Designing a minibinder against a Colwellia STAS/SEC14 domain protein

The target is a STAS/SEC14 domain-containing protein from an unclassified Colwellia, possibly a single domain of the full protein.

Target sequence: MKHQLSFATVNVLSDGIAEIIITEGIEVSMEMLDEFDAFLSQHLSDHFALLINKVHSYNYTFEAKMTMASHENLIAIAVIVYKEADKKIINDVMALRAIDDWNLKTFSALELGWQQGYDWLQTELDLLVI

The starting design is a 90-residue minibinder: SKRRTTEDYTYLDEEAQEEFTAEYNKLAAEFFELKRKGASVEDIAKVLKKLVKLYKRYFPLQYKKAIKEFKIQLKKVGGSEEDLEYLDKV

Folding the sequences together gives this model.
């Protein structure tokens, strides 16, 4: 089910999995993060996972980098990458958030990465059978 | 202006970003060293509280998001609910 935010399209793919596609050229601010966080709270009530599709180029403010993905119920992040520069950006953010120890994997869109990322997220959610 | 403050957020200029990052990296190194040594929950909680205080100092309007993540890390090393409440006292 597709939803439009001010800066991104969010697709609820299954129970507990959301894909986000940020609009080309956006610099994600704290206000945009709060918009996304409100969406997640409204549509995802338990443990959930994110599929981040980096088909477009975008950045984060420093403050957004230091506060994003701070959800106690967020258990896994799959990042679909389209170019080598995306990998460096992700690694730099992970270094800034090293203590958070995100369960994050990158998948190459050129190697069926979208489906591999989705399947991995589903596996991670299935491990939390309660 | 390289810094903006809204009703709900503080944005840092480049100098403040560098100061925050340097202190964060120092505390992160301490946190990982304690984990490597098998240090007590109490010792790890003290370092995590310093991180909460660092976030509060630089992001006074939004730091509470960071407390949740540090509580998760403390719980992973065996922190009790009392240990988690220790992080709220800043």

The site spans three stretches of the target: M30 with the acidic E31, D34 and D37; T61 through E72, including F62, E63 and M66; and L96 through D100, including I99. The binder meets it with loops and three helices. Structures and effects on binding are all computed predictions, and none has been measured. Each step makes substitutions in the reference, the best design up to that point, and is compared with it.

1. T10Y+F59H ranks far lower. Binder T10 only grazes target E63, while the loop residue F59 lies against target F62 and E63. The variant cannot be placed reliably on the target. A smaller, more polar ring may suit the F62 surface poorly, but the bulky new tyrosine could also be responsible.

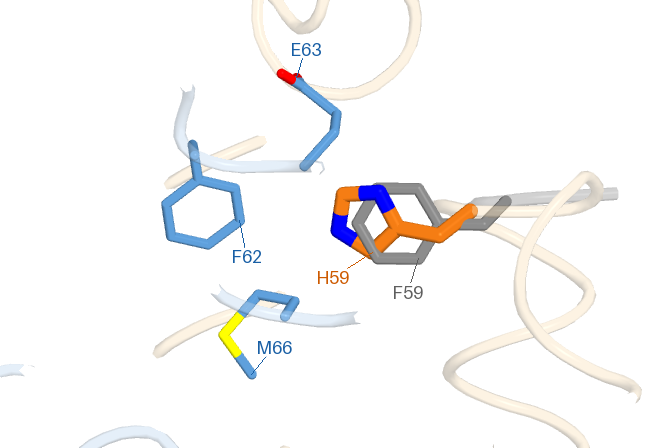
F59H near target F62, E63 and M66, with the variant overlaid on the reference pose; old side chains are gray, new ones orange and target residues blue. In every panel, a dashed line is a polar contact in that particular model; the text goes by what most predictions agree on, which may be fewer bonds.

2. F20D is predicted to bind far more weakly. In helix 1 of the binder, F20 rests on target F62 and M66, and with aspartate there no dependable binding pose emerges. The likely cause is that a short, charged side chain cannot cover this hydrophobic patch and is costly to bury against it.

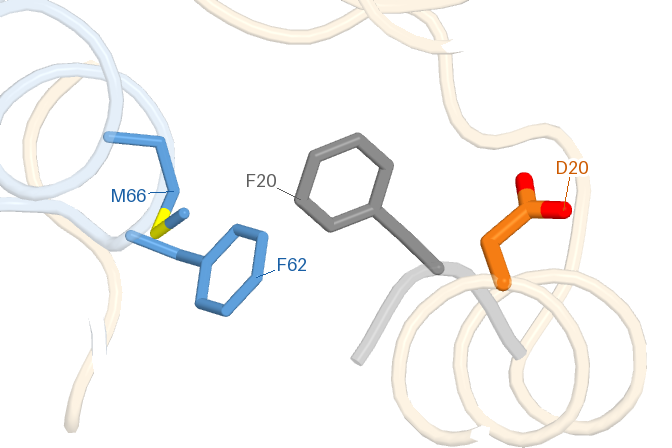
F20D beside target F62 and M66, overlaid on the reference pose.

3. Q62N is predicted to be tolerated, ranking about level with the reference. This binder loop position touches target M30 with either amide, so the shorter one appears sufficient. Binder Y11 loses its hydrogen bond to the target M30 backbone and its contact with T61, at no evident cost. The reference keeps Q62.

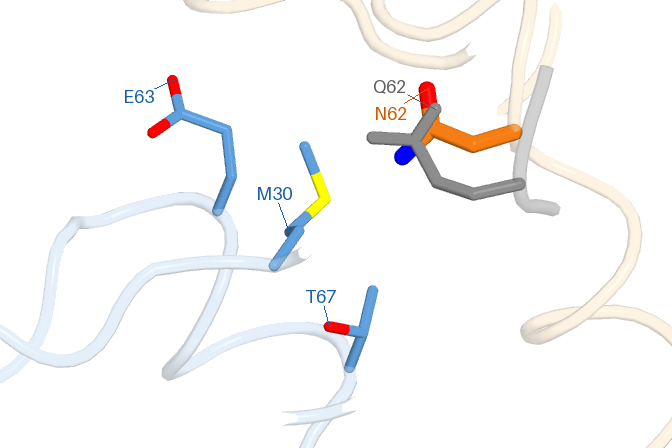
Q62N with target M30, E63 and T67.

4. Y9F leaves predicted affinity essentially unchanged. The binder's loop ring still lies on target M30, E31 and D34, but without the hydroxyl its hydrogen bond to D34 is gone. Elsewhere, binder K76 gains a salt bridge to target D101. The hydroxyl seems dispensable, unless that new pairing masks its loss. Y9 stays.

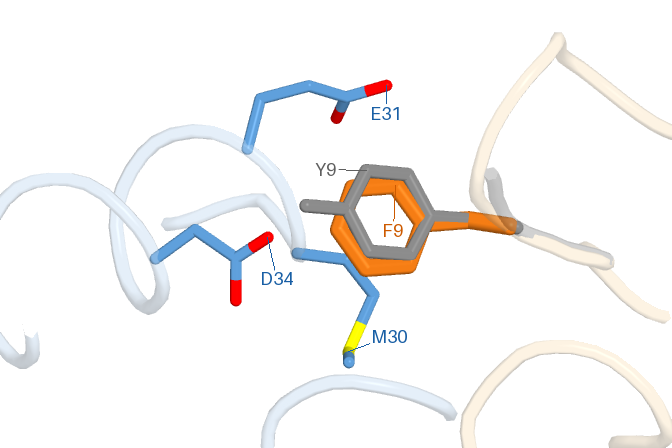
Y9F with target M30, E31 and D34.

5. With Y11K, predicted affinity falls sharply. Binder Y11 reaches from its loop to lie across target M30, T61 and E63, hydrogen bonding to E31 and the M30 backbone. The lysine variant has no reliable pose. Although a positive charge looks suited to the nearby glutamates, it apparently cannot replace the broad ring and its hydroxyl.

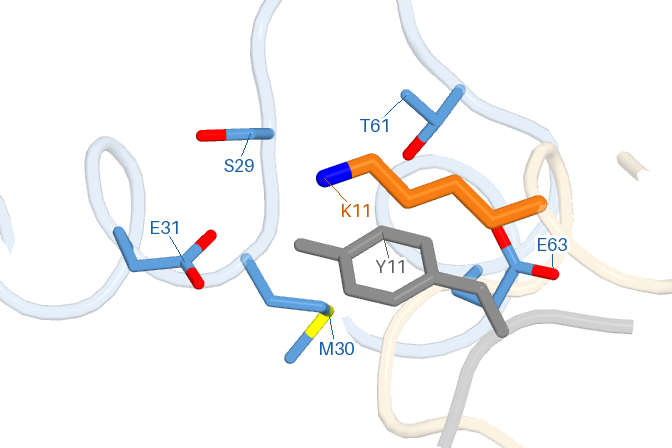
Y11K among target S29, M30, E31, T61 and E63, overlaid on the reference pose.

6. Y24H+L51F ranks lower. Binder Y24, in helix 1, spans target M66, L96 and I99, whereas histidine reaches only M66. Position 51, in helix 2, touches target I99 with either side chain. Binder A28 also loses contact with I99, Y9 no longer leans on target D34, and Y55 loses its hydrogen bond to the target M66 backbone. Poorer hydrophobic coverage is a plausible cause, though the two substitutions cannot be separated.

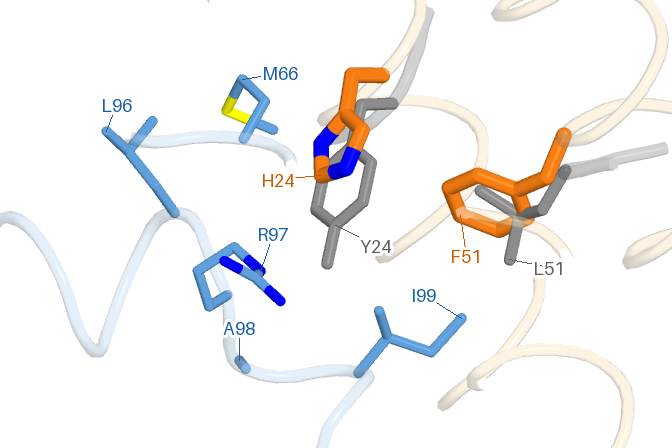
Y24H+L51F beside target M66, L96, R97, A98 and I99.

7. F20Q+F59R is predicted to be severely damaging. Both binder phenylalanines contact target F62, with F20 also on M66 and F59 on E63. Replacing them with polar side chains leaves no trustworthy pose. Arginine could in principle pair with E63, but losing both rings from around F62 probably outweighs any such benefit.

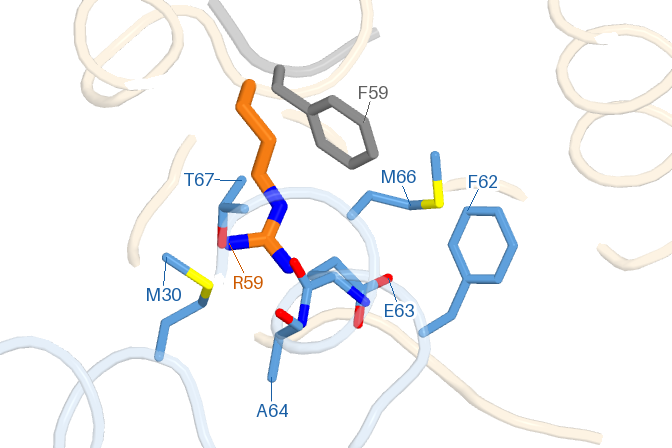
F59R near target F62, E63, M66 and their neighbours, overlaid on the reference pose.

8. K65R+E69R is predicted to bind far more tightly and becomes the reference. Both positions lie in binder helix 3. K65 forms salt bridges with target D34 and D37; R65 keeps the one to D34 and adds contact with target M30 and T67. E69 sits against the like-charged target D100, whereas R69 forms a salt bridge with it, hydrogen bonds to the target M66 backbone and lies along S70 and R97.

Turning repulsion into attraction is an appealing explanation, although neither substitution is tested alone. The gain comes despite R69 approaching the positive target R97, and despite binder L51 and Q62 easing away from target I99 and M30, respectively.

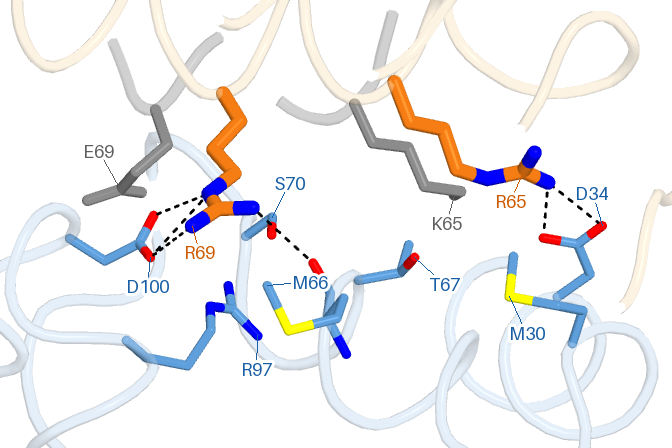
K65R+E69R with target M30, D34, M66, T67, S70, R97 and D100.

9. Predicted affinity falls steeply with L12E+Y24F. Binder L12, in a loop, touches target F62 and hydrogen bonds through its backbone to E63; glutamate makes no lasting contact, perhaps because E63 repels it. F24 retains target M66 but loses L96, I99 and the hydrogen bond that Y24 makes to the L96 backbone in this reference. Binder Y9 also loses contacts. Gains elsewhere, including a salt bridge from binder R65 to target D37, do not compensate, and either substitution may drive the decline.

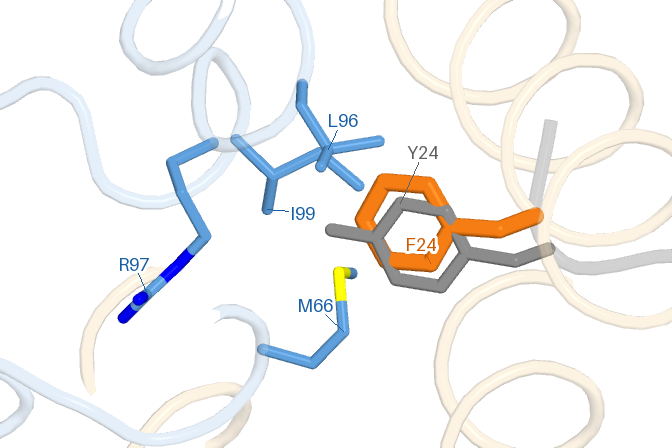
Y24F with target M66, L96, R97 and I99.

10. Y55F is predicted to be advantageous and is carried forward. In binder helix 2, Y55 hydrogen bonds to the target M66 backbone, while F55 makes a nonpolar contact with that methionine. Since binder R69 also bonds to the M66 backbone, the hydroxyl may be redundant, leaving a plain ring as the better fit.

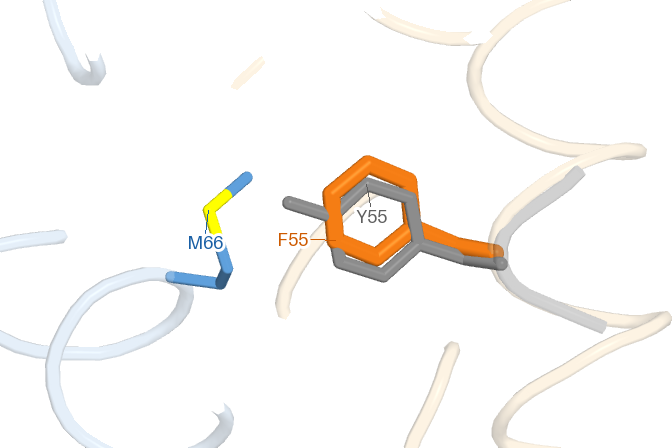
Y55F against target M66.

11. Q17L+I72F is predicted to bind more weakly. Binder position 17, in helix 1, still touches target F62, and position 72, in helix 3, still touches target E72. The only contact lost is that of binder R69 with target R97, which hardly explains the decline. Making these two positions more hydrophobic or bulkier together brings no predicted benefit.

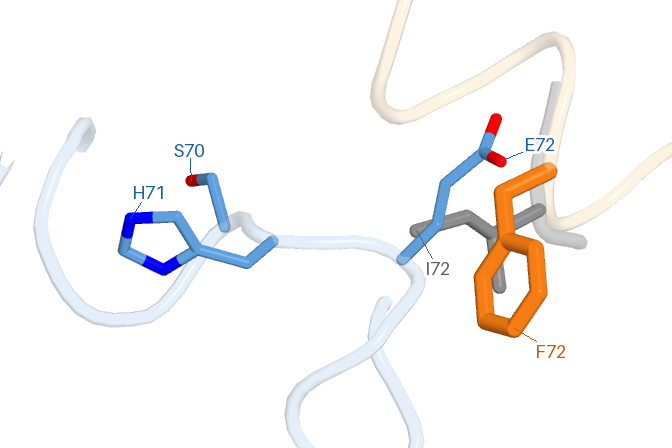
I72F near target S70, H71 and E72.

12. T10D+F32L ranks about the same, and the reference is unchanged. Binder position 10 remains marginal to target E63. In helix 1, F32 covers target A98 and I99, while leucine reaches only A98; binder L51 regains contact with I99 and may compensate. Binder Y11 loses its interactions with target M30 and E31, so these do not all seem necessary while its ring is present.

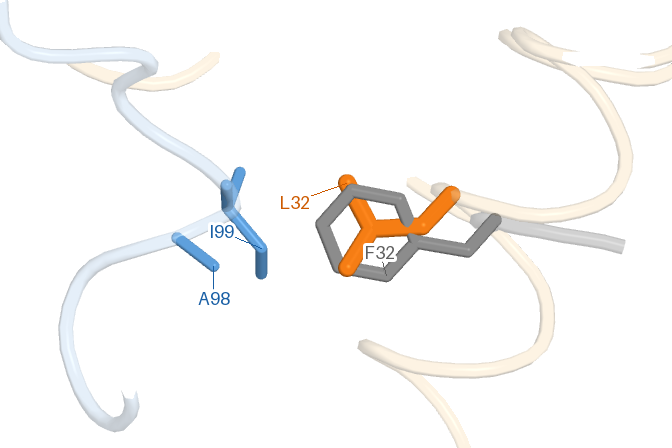
F32L with target A98 and I99.

13. N25L has no appreciable effect on predicted affinity and is not kept. Neither side chain at this position in binder helix 1 makes lasting contact with the target, so the added hydrophobic surface presumably has nothing to bind.

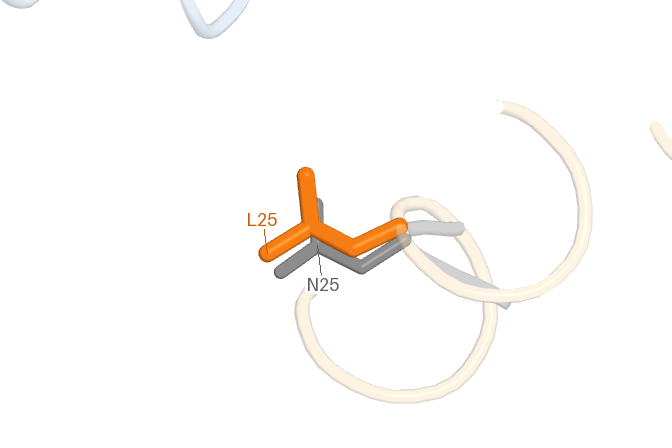
N25L, with no target residue near enough to be drawn.

14. Y24K+L51A ranks far lower. The binder shifts to a different pose, in which K24 hydrogen bonds to the backbone of target D126 and V129 and touches I130, and A51 only brushes I130. The reference contacts of Y24 with target M66, L96 and I99 are gone. A charge facing that nonpolar patch probably disfavors the original pose, though shrinking L51 may also disturb the binder's own packing.

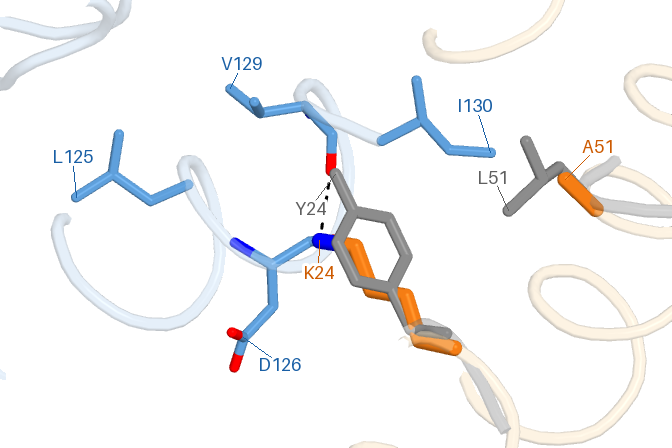
Y24K+L51A near target L125, D126, V129 and I130, with the old binder overlaid on the new pose.

15. T6N+F32L is predicted to be neutral and is not adopted. Binder position 6, in a loop, scarcely reaches target E31 with either residue. As in step 12, L32 keeps target A98 and gives up I99, which binder L51 then touches. The repeat suggests that a smaller hydrophobic residue is adequate at position 32.

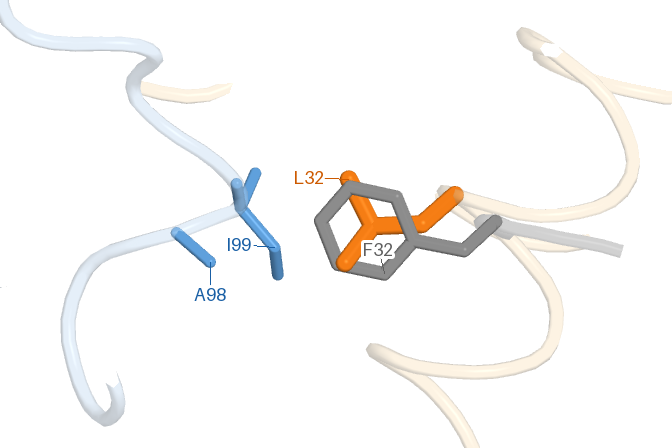
F32L beside target A98 and I99.

16. With Y11N, predicted affinity falls. Binder N11 touches target E63 and hydrogen bonds to it through the backbone, but no longer reaches M30, E31 or T61. Unlike the lysine variant, it retains a pose. Both results suggest that this position needs the reach and flat surface of tyrosine.

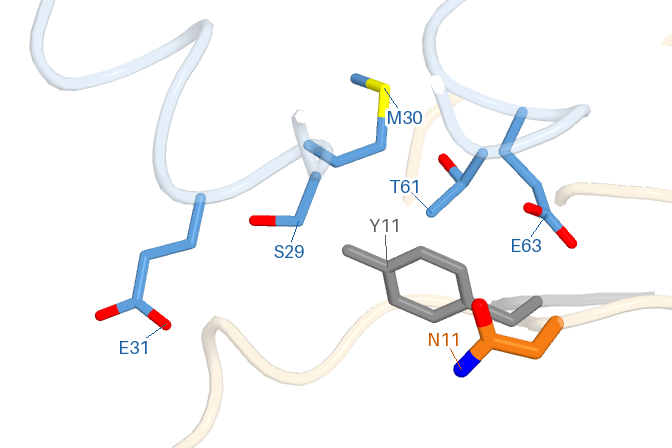
Y11N with target S29, M30, E31, T61 and E63.

17. F20L+F70V is predicted to be damaging. Binder L20 keeps target F62 but loses M66, and V70, in helix 3, no longer reaches target I99 as F70 does. Binder F59 picks up M66, and Y24 gains hydrogen bonds to the backbone of target A98 and I99, while binder R69 loses its M66 bond and R97 contact. The smaller side chains probably underfill the interface, although their shares of the loss are unknown.

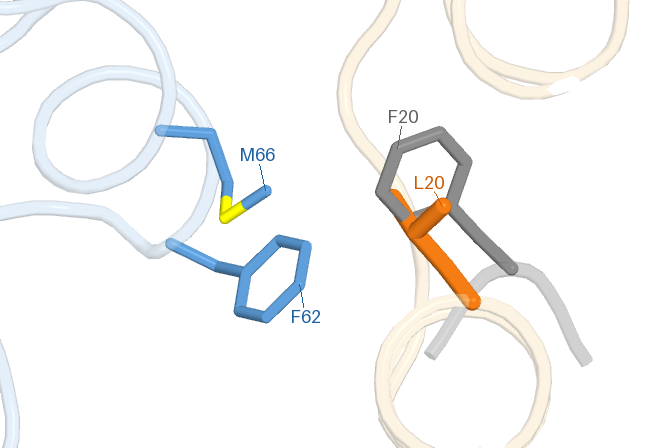
F20L with target F62 and M66.

18. G79A ranks level with the reference and is not kept. This binder loop position stays clear of the target with either residue. Binder Y9 loses its packing against target D34, with no apparent consequence.

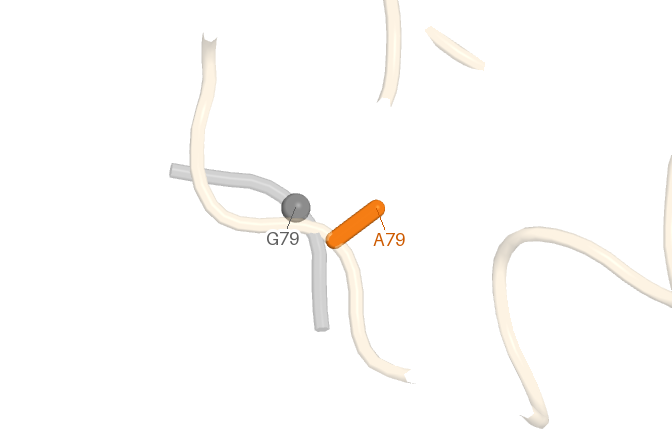
G79A, with no target residue within drawing range.

The best design is that of step 10, carrying Y55F+K65R+E69R. It ranks far above the start, and its interface is predicted with confidence.

Final sequence: SKRRTTEDYTYLDEEAQEEFTAEYNKLAAEFFELKRKGASVEDIAKVLKKLVKLFKRYFPLQYKRAIKRFKIQLKKVGGSEEDLEYLDKV

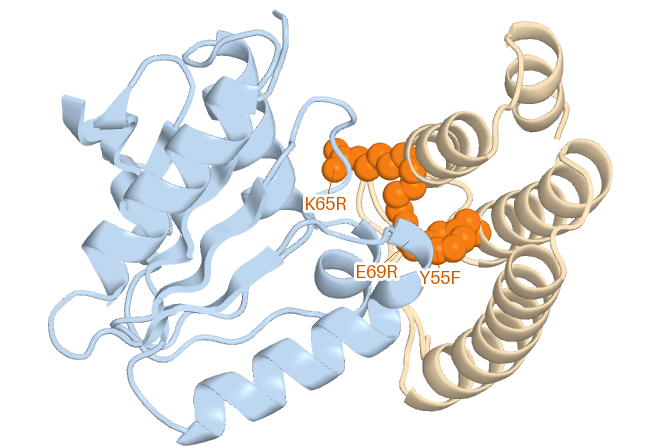
The final complex, with the target in pale blue, the binder in pale orange and side chains that differ from the start as orange spheres.

The predictions favor a binder that covers target F62, M66, L96 and I99 with aromatic side chains. Binder F20 lies on F62 and M66, and phenylalanine is preferred to tyrosine at binder position 55, against M66, when R69 is present. Binder Y11 carries the contact around target M30, T61 and E63. Binder Y24, F59 and F70 also look worth keeping, though they are only ever replaced alongside another substitution.

Around these rings, the predictions favor arginines at binder positions 65 and 69, taken as a pair. In the final model, R65 meets target D34 and D37, and R69 meets D100 and the M66 backbone. There is room for conservative changes at binder positions 9, 32 and 62, while the substitutions tried away from the interface gain nothing.

The predictions argue against charged or smaller side chains in place of the rings at binder positions 11 and 20, and probably 24. An acidic residue facing target D100 is also likely best avoided. Hydroxyls need judging individually: removing the one at binder position 55 is predicted to help, removing that at 9 is neutral, and that at 24 may be needed.